# Nanobody design against a YdhG-like protein

The target is a YdhG-like domain-containing protein from Clostridia.

Target sequence: MGAASVPEYVASLNEEQQRHIRAFIGFMNTEFPQLTNKISFSMPMWLVGKKMNEGYVAISAAKNHFSIHFSDEAFLNGLAESLPACKKGKRCINIKYGDEKSLHVVEESISDFLKLYHS

Starting nanobody, numbered sequentially along the chain: QVQLVESGGGLVQAGGSLRLSCAASGSIFSRNRMGWYRQAPGKQRELVAAIRSYGSPLYADSVKGRFTISRDNAKNTVYLQMNSLKPGDTAVYYCNLKLYIDDDAPEYWGQGTQVTVSS

Structure prediction before any mutation:
């Protein structure tokens, strides 16, 4: 069914998906080593605390885009206003593979997102 | 596969300025972070400034307002303009490159360049 680990999740993806997901994982683990990375809801998730209700960022791969998920809806709504060309889900923003400008806007916003939860 | 060459270190009086350069050569993936760390004798290596291939610069509190990091993506070169130097800035300065190409995010270091600020 779902992957039991982040490496298993990545291995289940096609080559293009793997390239983008691996790069994001590397970015998150390098820039935010204090966060715990594990599988939750069948996707790679970075937890601020020990449980999801204490804050998270997550990523999931789809056929033509990947989704970056944020645990705070108000934060996501504000981020989405700066990315009007990206489709927004309930708690995620969709980034087409190869849209590096949108990806970098999201990546730069993650430190601001984390400030919502504590230093 | 990646080599970093620093230049621009030296001896300078307090209040003076120096400009460090670091050129990266080899297989440089376009999503990366370049930066400068420093280490004084008997102290831990600390981040001074960093800048991603896209995005805003990041500075240590101790150097904000005095140091400016910039980069030339076409040359894969990062610069550190150090103004208003203080004796406490004396350290070996290391160029650093992180590649966001996979989940290990390969990291590379220069050999270091000495900066000495006399009182």
């Amino acid at each position: 069914m779902g992957a039991a680990s982040v490496p298993e999740y990545v291995a289940s993806l096609n080559e293009e998906q793997q390239r983008h997901i691996r790069a994001f994982i590397g970015f998150m683990n390098t820039e935010f080593p204090q966060l715990t990375n594990k599988i939750s809801f069948s996707m790679p998730m970075w937890l601020v605390g020990k449980k999801m209700n204490e804050g998270y960022v997550a990523i999931s791969a789809a056929k033509n885009h990947f989704s970056i998920h944020f645990s705070d809806e108000a934060f996501l709504n504000g981020l989405a206003e700066s990315l009007p060309a990206c489709k927004k889900g309930k708690r995620c923003i969709n980034i087409k593979y190869g849209d590096e400008k949108s990806l970098h806007v999201v990546e730069e916003s993650i430190s601001d997102f984390l400030k919502l939860y504590h230093s | 596969q990646v080599q970093l060459v620093e230049s621009g270190g030296g001896l300078v009086q307090a209040g003076g300025s120096l400009r460090l350069s670091c050129a990266a050569s080899g297989s440089i993936f376009s999503r990366n972070r370049m930066g400068w760390y420093r280490q004084a004798p008997g102290k831990q290596r600390e981040l001074v400034a960093a800048i991603r291939s896209y995005g805003s610069p990041l500075y240590a509190d101790s150097v904000k307002g005095r140091f400016t990091i910039s980069r030339d993506n076409a040359k894969n070169t990062v610069y550190l303009q150090m103004n208003s130097l203080k004796p406490g800035d004396t350290a070996v300065y290391y160029c650093n490159l992180k590649l966001y190409i996979d989940d290990d995010a390969p990291e590379y270091w220069g050999q270091g360049t000495q900066v000495t600020v006399s009182s």

All structures here are computed, and every gain, loss or tie in binding is a prediction rather than a measurement.

## Contacts across the three binder loops

Problem: How does the starting nanobody take G55A/Y100F/A105S? Gly55 grazes target Glu108, Ala105 rests on target Gly26, and Tyr100 lies against target Phe27, Thr30 and Glu31, hydrogen-bonding to the last.

Solution: The mutant ranks worse. It has no reliable docked structure, so the responsible mutation cannot be identified.

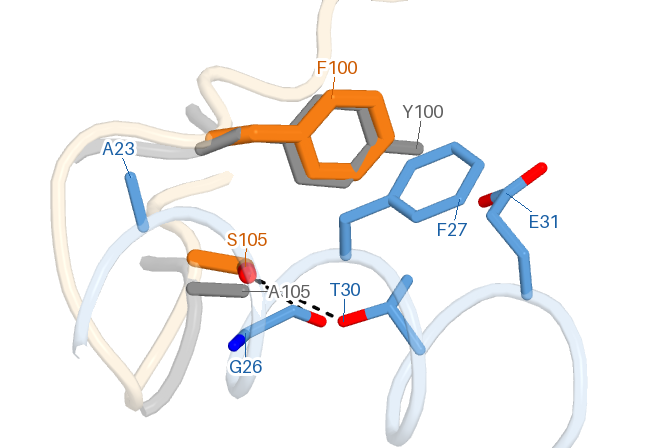
Y100F and A105S near target Gly26, Phe27, Thr30 and Glu31, with old side chains gray, new ones orange and target residues blue. Each close-up shows one of several predicted models, with close polar atoms joined by dashes; the description keeps to bonds found in a majority of the models.

Problem: What comes of F29P, at a CDR1 position with no steady target contact?

Solution: The calculation strongly favors it, making it the running best. Pro29 makes no steady contact either, but binder Tyr54 gains a hydrogen bond to target Glu107, and binder Tyr100 reaches target Gly26. Proline restricts the backbone and may hold the loop in a useful shape.

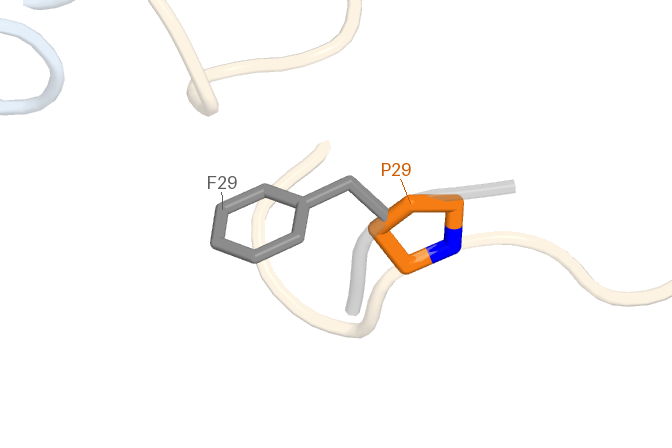
F29P, with no target residue near enough to draw.

Problem: How does S30H/R52K/A105S fare? Ser30 brushes target Glu100 and Ala105 meets target Gly26. Arg52, in CDR2, lies on target Phe27 and forms salt bridges with Glu31 and Glu108.

Solution: It ranks far worse, with no dependable pose. Lysine keeps the charge but may not span both glutamates as arginine's broad tip does, though the other mutations could also be responsible.

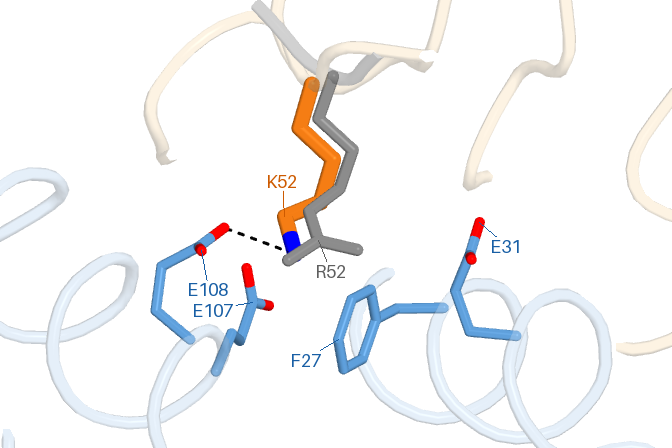
R52K among target Phe27, Glu31, Glu107 and Glu108.

Problem: Binder Arg31 touches target Leu103 and forms a salt bridge with Glu107. What does R31H do?

Solution: This mutant is strongly disfavored and cannot be placed with confidence. Histidine is shorter and mostly uncharged, so this version of the binder may depend on the salt bridge.

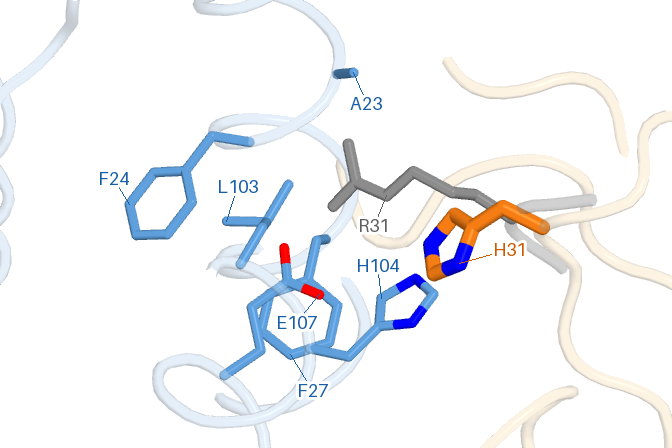
R31H, overlaid on the earlier design's pose, near target Phe27, Leu103, His104 and Glu107.

## CDR3 and its partners in CDR2

Problem: What is the effect of S56R/K98H/D103F? Ser56 hydrogen-bonds through its backbone to target Glu108, and Lys98 touches target Thr30. Asp103 contacts target Arg22 and Ile25, with a backbone-to-backbone hydrogen bond to Arg22.

Solution: The mutant ranks better and becomes the running best. Arg56 keeps the backbone bond, adds one to the backbone of target Glu108, and forms salt bridges with Glu108 and Asp112. His98 still touches target Thr30. Phe103 loses its backbone bond but covers target Val10, Arg22 and Ile25. Charge pairing and nonpolar burial may both help, but their shares are unknown.

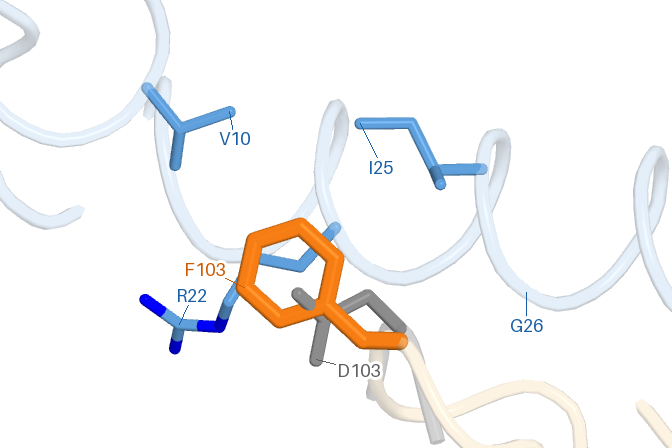
D103F beside target Val10, Arg22, Ile25 and Gly26.

Problem: How does Y54D/F103A/A105S compare? Tyr54 lies against target His104 and hydrogen-bonds to Glu107, Phe103 covers target Val10, Arg22 and Ile25, and Ala105 meets target Gly26.

Solution: It ranks far worse. Asp54 puts a negative charge near target Glu108, which loses its salt bridges to binder Arg52 and Arg56. Ala103 regains the backbone bond to target Arg22 but no longer reaches Val10, while Ser105 hydrogen-bonds to target Thr30. Repulsion and lost packing plausibly outweigh the new bonds.

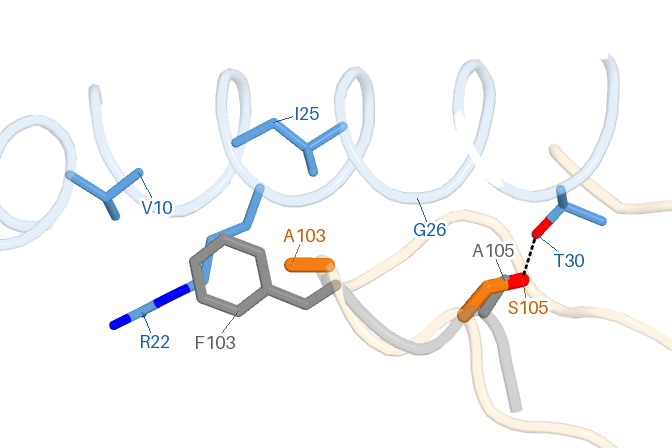
F103A and A105S with target Val10, Arg22, Ile25, Gly26 and Thr30.

Problem: What happens with G55R/Y100K/A105P? Gly55 skims target Glu108, Tyr100 covers target Phe27, Thr30 and Glu31, and Ala105 sits on target Gly26.

Solution: The calculation strongly disfavors it and finds no convincing pose. Losing the aromatic ring or constraining CDR3 with proline could each hurt, but neither is isolated.

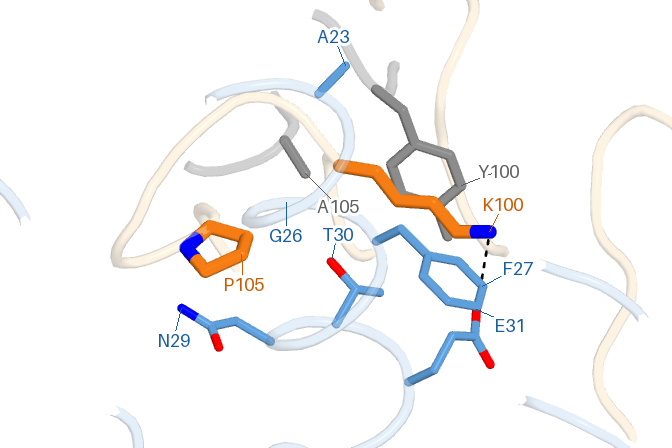
Y100K and A105P near target Gly26, Phe27, Thr30 and Glu31.

Problem: What about Y100F alone, which removes the hydroxyl that hydrogen-bonds to target Glu31?

Solution: The ranking is about level, and the running best keeps tyrosine. Phe100 still lies against target Phe27, Thr30 and Glu31, suggesting that the ring matters more than the hydrogen bond.

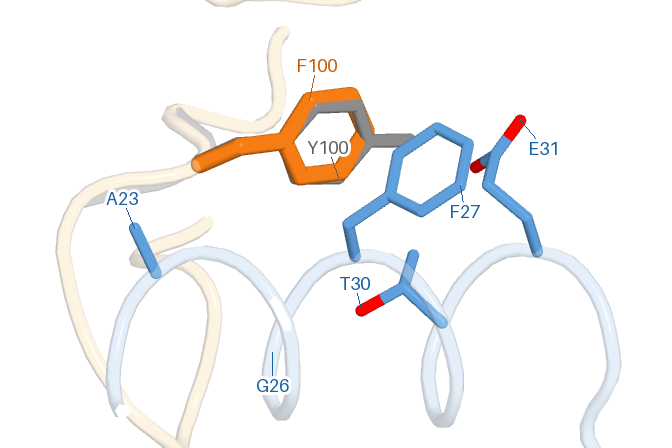
Y100F against target Phe27, Thr30 and Glu31.

Problem: Where does R52L/F103H/A105G land? Arg52 bridges target Glu31 and Glu108, Phe103 covers target Val10, Arg22 and Ile25, and Ala105 touches target Gly26.

Solution: It ranks far worse, and its placement is uncertain. Leucine cannot form salt bridges, histidine is more polar than phenylalanine, and glycine offers less surface. Any of these could contribute.

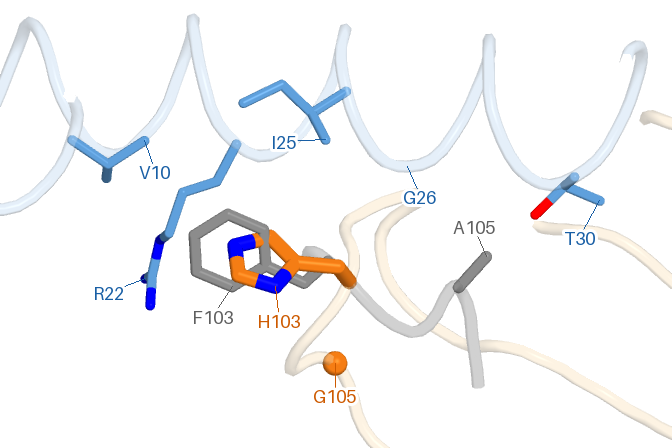
F103H and A105G near target Val10, Arg22, Ile25 and Gly26.

## Around target Gly26, Glu31 and Glu107

Problem: What does R31H/Y100F/A105V bring? Arg31 pairs with target Glu107, Tyr100 covers target Phe27, Thr30 and Glu31, and Ala105 rests on target Gly26.

Solution: The calculation favors this mutant, the new running best. His31 touches and hydrogen-bonds to target Glu107, while Phe100 and Val105 keep the packing of their predecessors. Binder Ser30 gains a hydrogen bond to target Glu100, though binder Arg56 loses its salt bridge to target Glu108. Valine may better fill the space over the target's glycine, but it is not tested alone. Since R31H hurt an earlier design, its effect appears to depend on context.

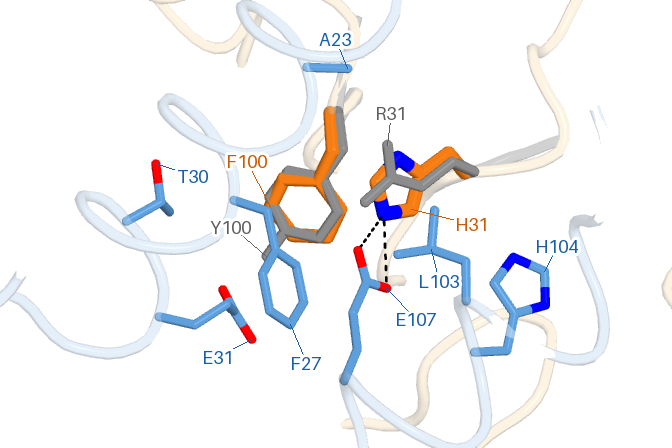
Y100F and R31H with target Phe27, Thr30, Glu31 and Glu107.

Problem: Binder Val105 sits on target Gly26. How does V105L perform?

Solution: It ranks far worse. Leu105 additionally reaches target Thr30, but binder Ser30 loses its bond to target Glu100, and binder His31 its packing against target Glu107. The longer side chain may shift the whole binder, at a cost that new contacts elsewhere do not repay.

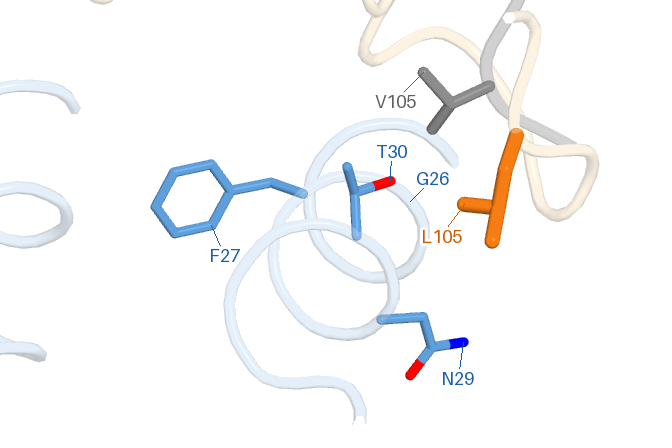
V105L near target Gly26, Phe27, Asn29 and Thr30.

Problem: Binder Arg33, in CDR1, leans on target Glu31 and forms a salt bridge with it. What follows from R33Q?

Solution: The mutant is strongly disfavored. Gln33 hardly reaches target Glu31, and binder Tyr54 loses its contacts with target Glu107 and Glu108. The salt bridge probably helps anchor the neighboring loop too.

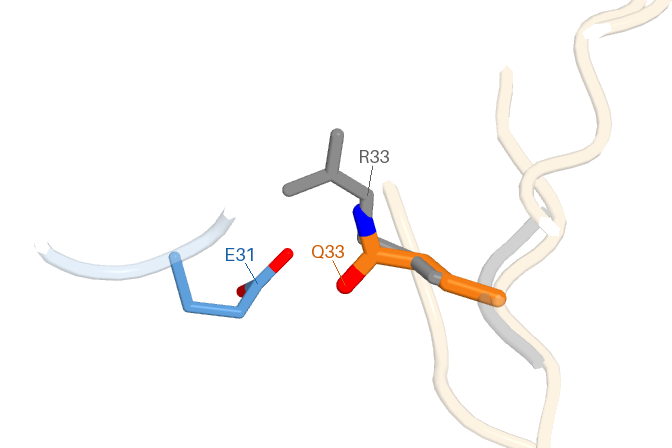
R33Q beside target Glu31.

## The charged contacts and the central ring

Problem: How does R52Y/G55K/D102M rank? Arg52 bridges target Glu31 and Glu108, Gly55 grazes target Glu108, and Asp102 forms a salt bridge with target Arg22.

Solution: It comes out far worse, without a trustworthy pose. Removing charge pairs from both CDR2 and CDR3 is a plausible but unproven cause.

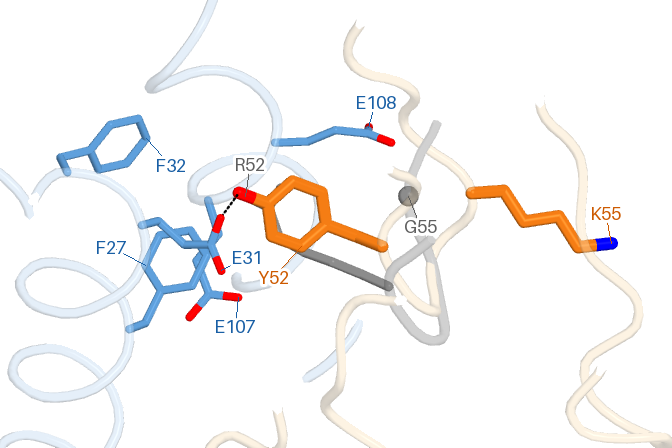
R52Y and G55K near target Phe27, Glu31, Glu107 and Glu108.

Problem: What does G55D do, where the binder's glycine only just meets target Glu108?

Solution: It ranks worse. Asp55 presses against target Glu108, which loses its salt bridge with binder Arg52 and its contact with binder Tyr54. Repulsion between the carboxylates is the likely reason.

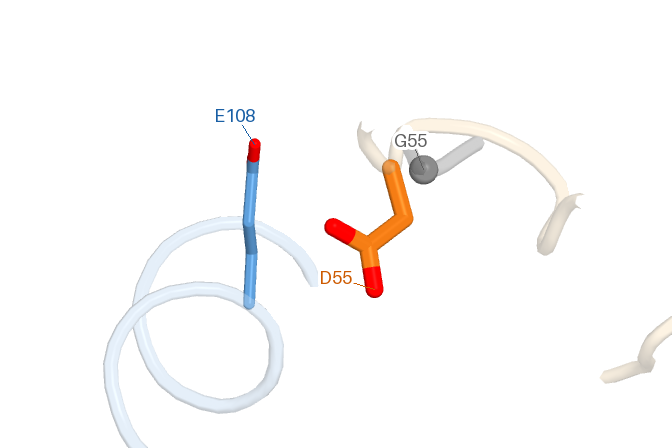
G55D next to target Glu108.

Problem: Binder Phe100 spans target Phe27, Thr30 and Glu31. What is the result of F100L?

Solution: The calculation strongly disfavors it. Leu100 keeps target Phe27 and Thr30 but misses Glu31, and binder Ser30, His31 and Arg33 each lose a contact. Being nonpolar seems insufficient here without the breadth of a flat ring.

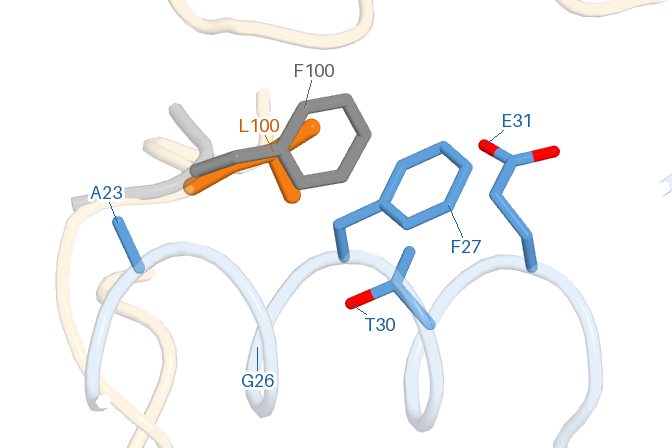
F100L near target Phe27, Thr30 and Glu31.

## Binder position 54 and target His104

Problem: Binder Tyr54 lies against target His104 and Glu108 and hydrogen-bonds to Glu107. How does Y54F compare?

Solution: The two rank about equally, so tyrosine stays. Phe54 retains only the contact with target His104, suggesting that the hydroxyl adds little.

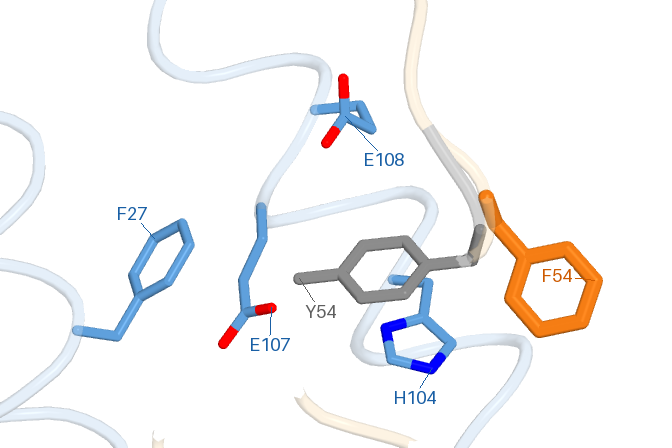
Y54F with target Phe27, His104, Glu107 and Glu108.

Problem: What comes of Y54N/F100Y/D102T? Tyr54 contacts target His104, Glu107 and Glu108, Phe100 covers target Phe27, Thr30 and Glu31, and Asp102 pairs with target Arg22.

Solution: This mutant ranks far worse and has no credible docked structure. Tyrosine and phenylalanine were interchangeable at binder position 100 earlier, so suspicion falls on the lost ring at 54 or the lost charge at 102.

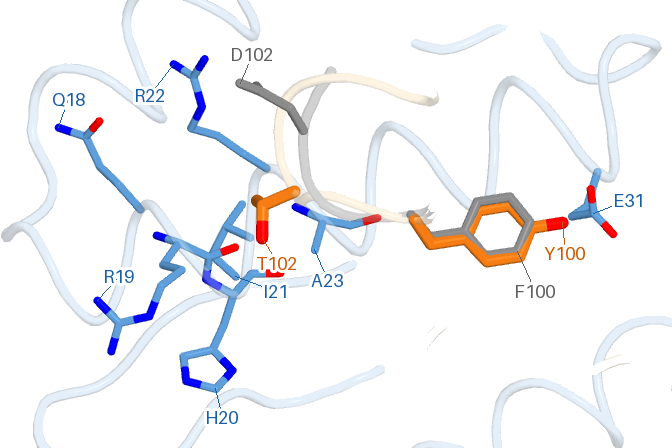
F100Y and D102T, overlaid on the earlier design's pose, near target Arg22, Ala23 and Glu31.

Problem: What if Y54T puts a small polar side chain where the binder's ring meets target His104, Glu107 and Glu108?

Solution: It is disfavored. Thr54 still touches target His104 and Glu108, and its hydrogen bond goes to Glu108 instead of Glu107. Binder Arg56 trades its own backbone's bond to target Glu108 for a salt bridge and nears the like-charged target Lys115. These rearrangements apparently cannot replace the ring.

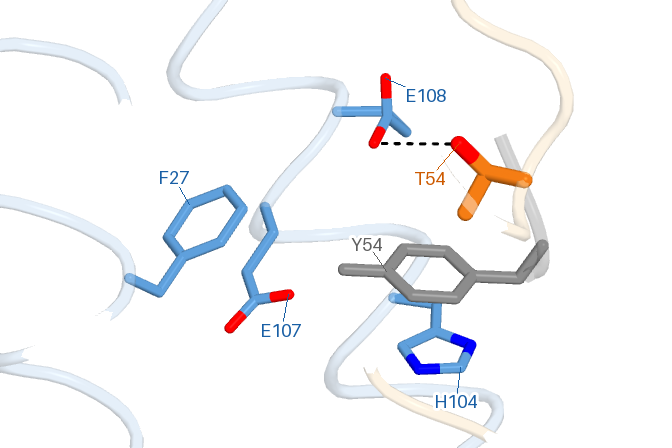
Y54T near target His104, Glu107 and Glu108.

Problem: How does Y54R/I101L/V105A fare? Tyr54 contacts target His104, Glu107 and Glu108, Ile101 brushes target Ala23, and Val105 rests on target Gly26.

Solution: It ranks far worse. Arg54 touches target His104 but pairs with neither glutamate, Leu101 skims target Arg22 and Ala23, and Ala105 stays on target Gly26. Binder Arg52 also stops packing against target Glu31. Losing the ring and shrinking the valine may both contribute.

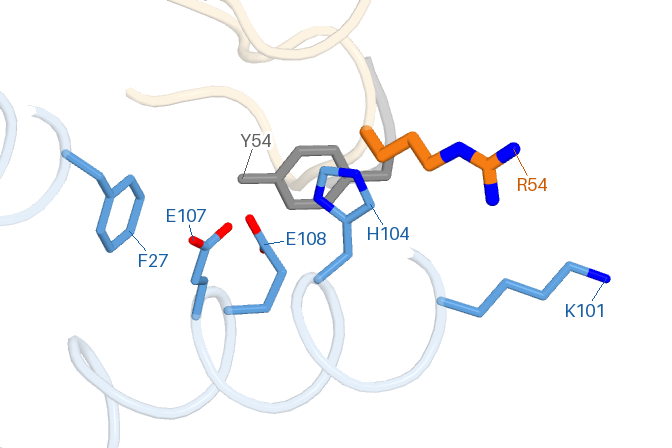
Y54R near target His104, Glu107 and Glu108.

## What this target wants

The best design overall carries F29P/R31H/S56R/K98H/Y100F/D103F/A105V. It ranks far better than the starting nanobody, and its predicted interface is confident.

Final sequence: QVQLVESGGGLVQAGGSLRLSCAASGSIPSHNRMGWYRQAPGKQRELVAAIRSYGRPLYADSVKGRFTISRDNAKNTVYLQMNSLKPGDTAVYYCNLHLFIDFDVPEYWGQGTQVTVSS

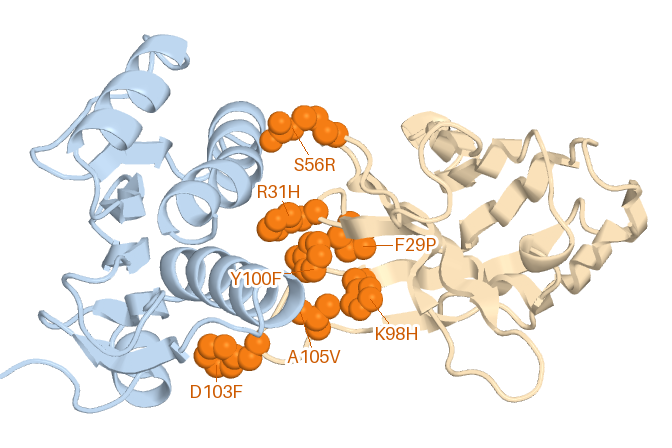
The final complex, with the target pale blue, the binder pale orange and side chains that differ from the start as orange spheres.

The predictions favor positive charge facing the target's acidic residues: binder Arg33 at target Glu31, Arg52 between target Glu31 and Glu108, and Arg56 at target Asp112. Binder Asp102 supplies the opposite charge for target Arg22. Of these, only Arg33 is tested alone.

They also favor aromatic rings at binder position 100, over target Phe27, Thr30 and Glu31, and at position 54, against target His104. Tyrosine and phenylalanine serve about equally at both. Binder Phe103 over target Val10 and Ile25, and the compact Val105 over target Gly26, belong to favored combinations. In CDR1, Pro29 helps without steady target contact, while His31 suits target Glu107 only in some contexts.

The calculations argue against acidic side chains near target Glu108, giving up either ring, neutralizing binder Arg33, and lengthening binder Val105 to leucine.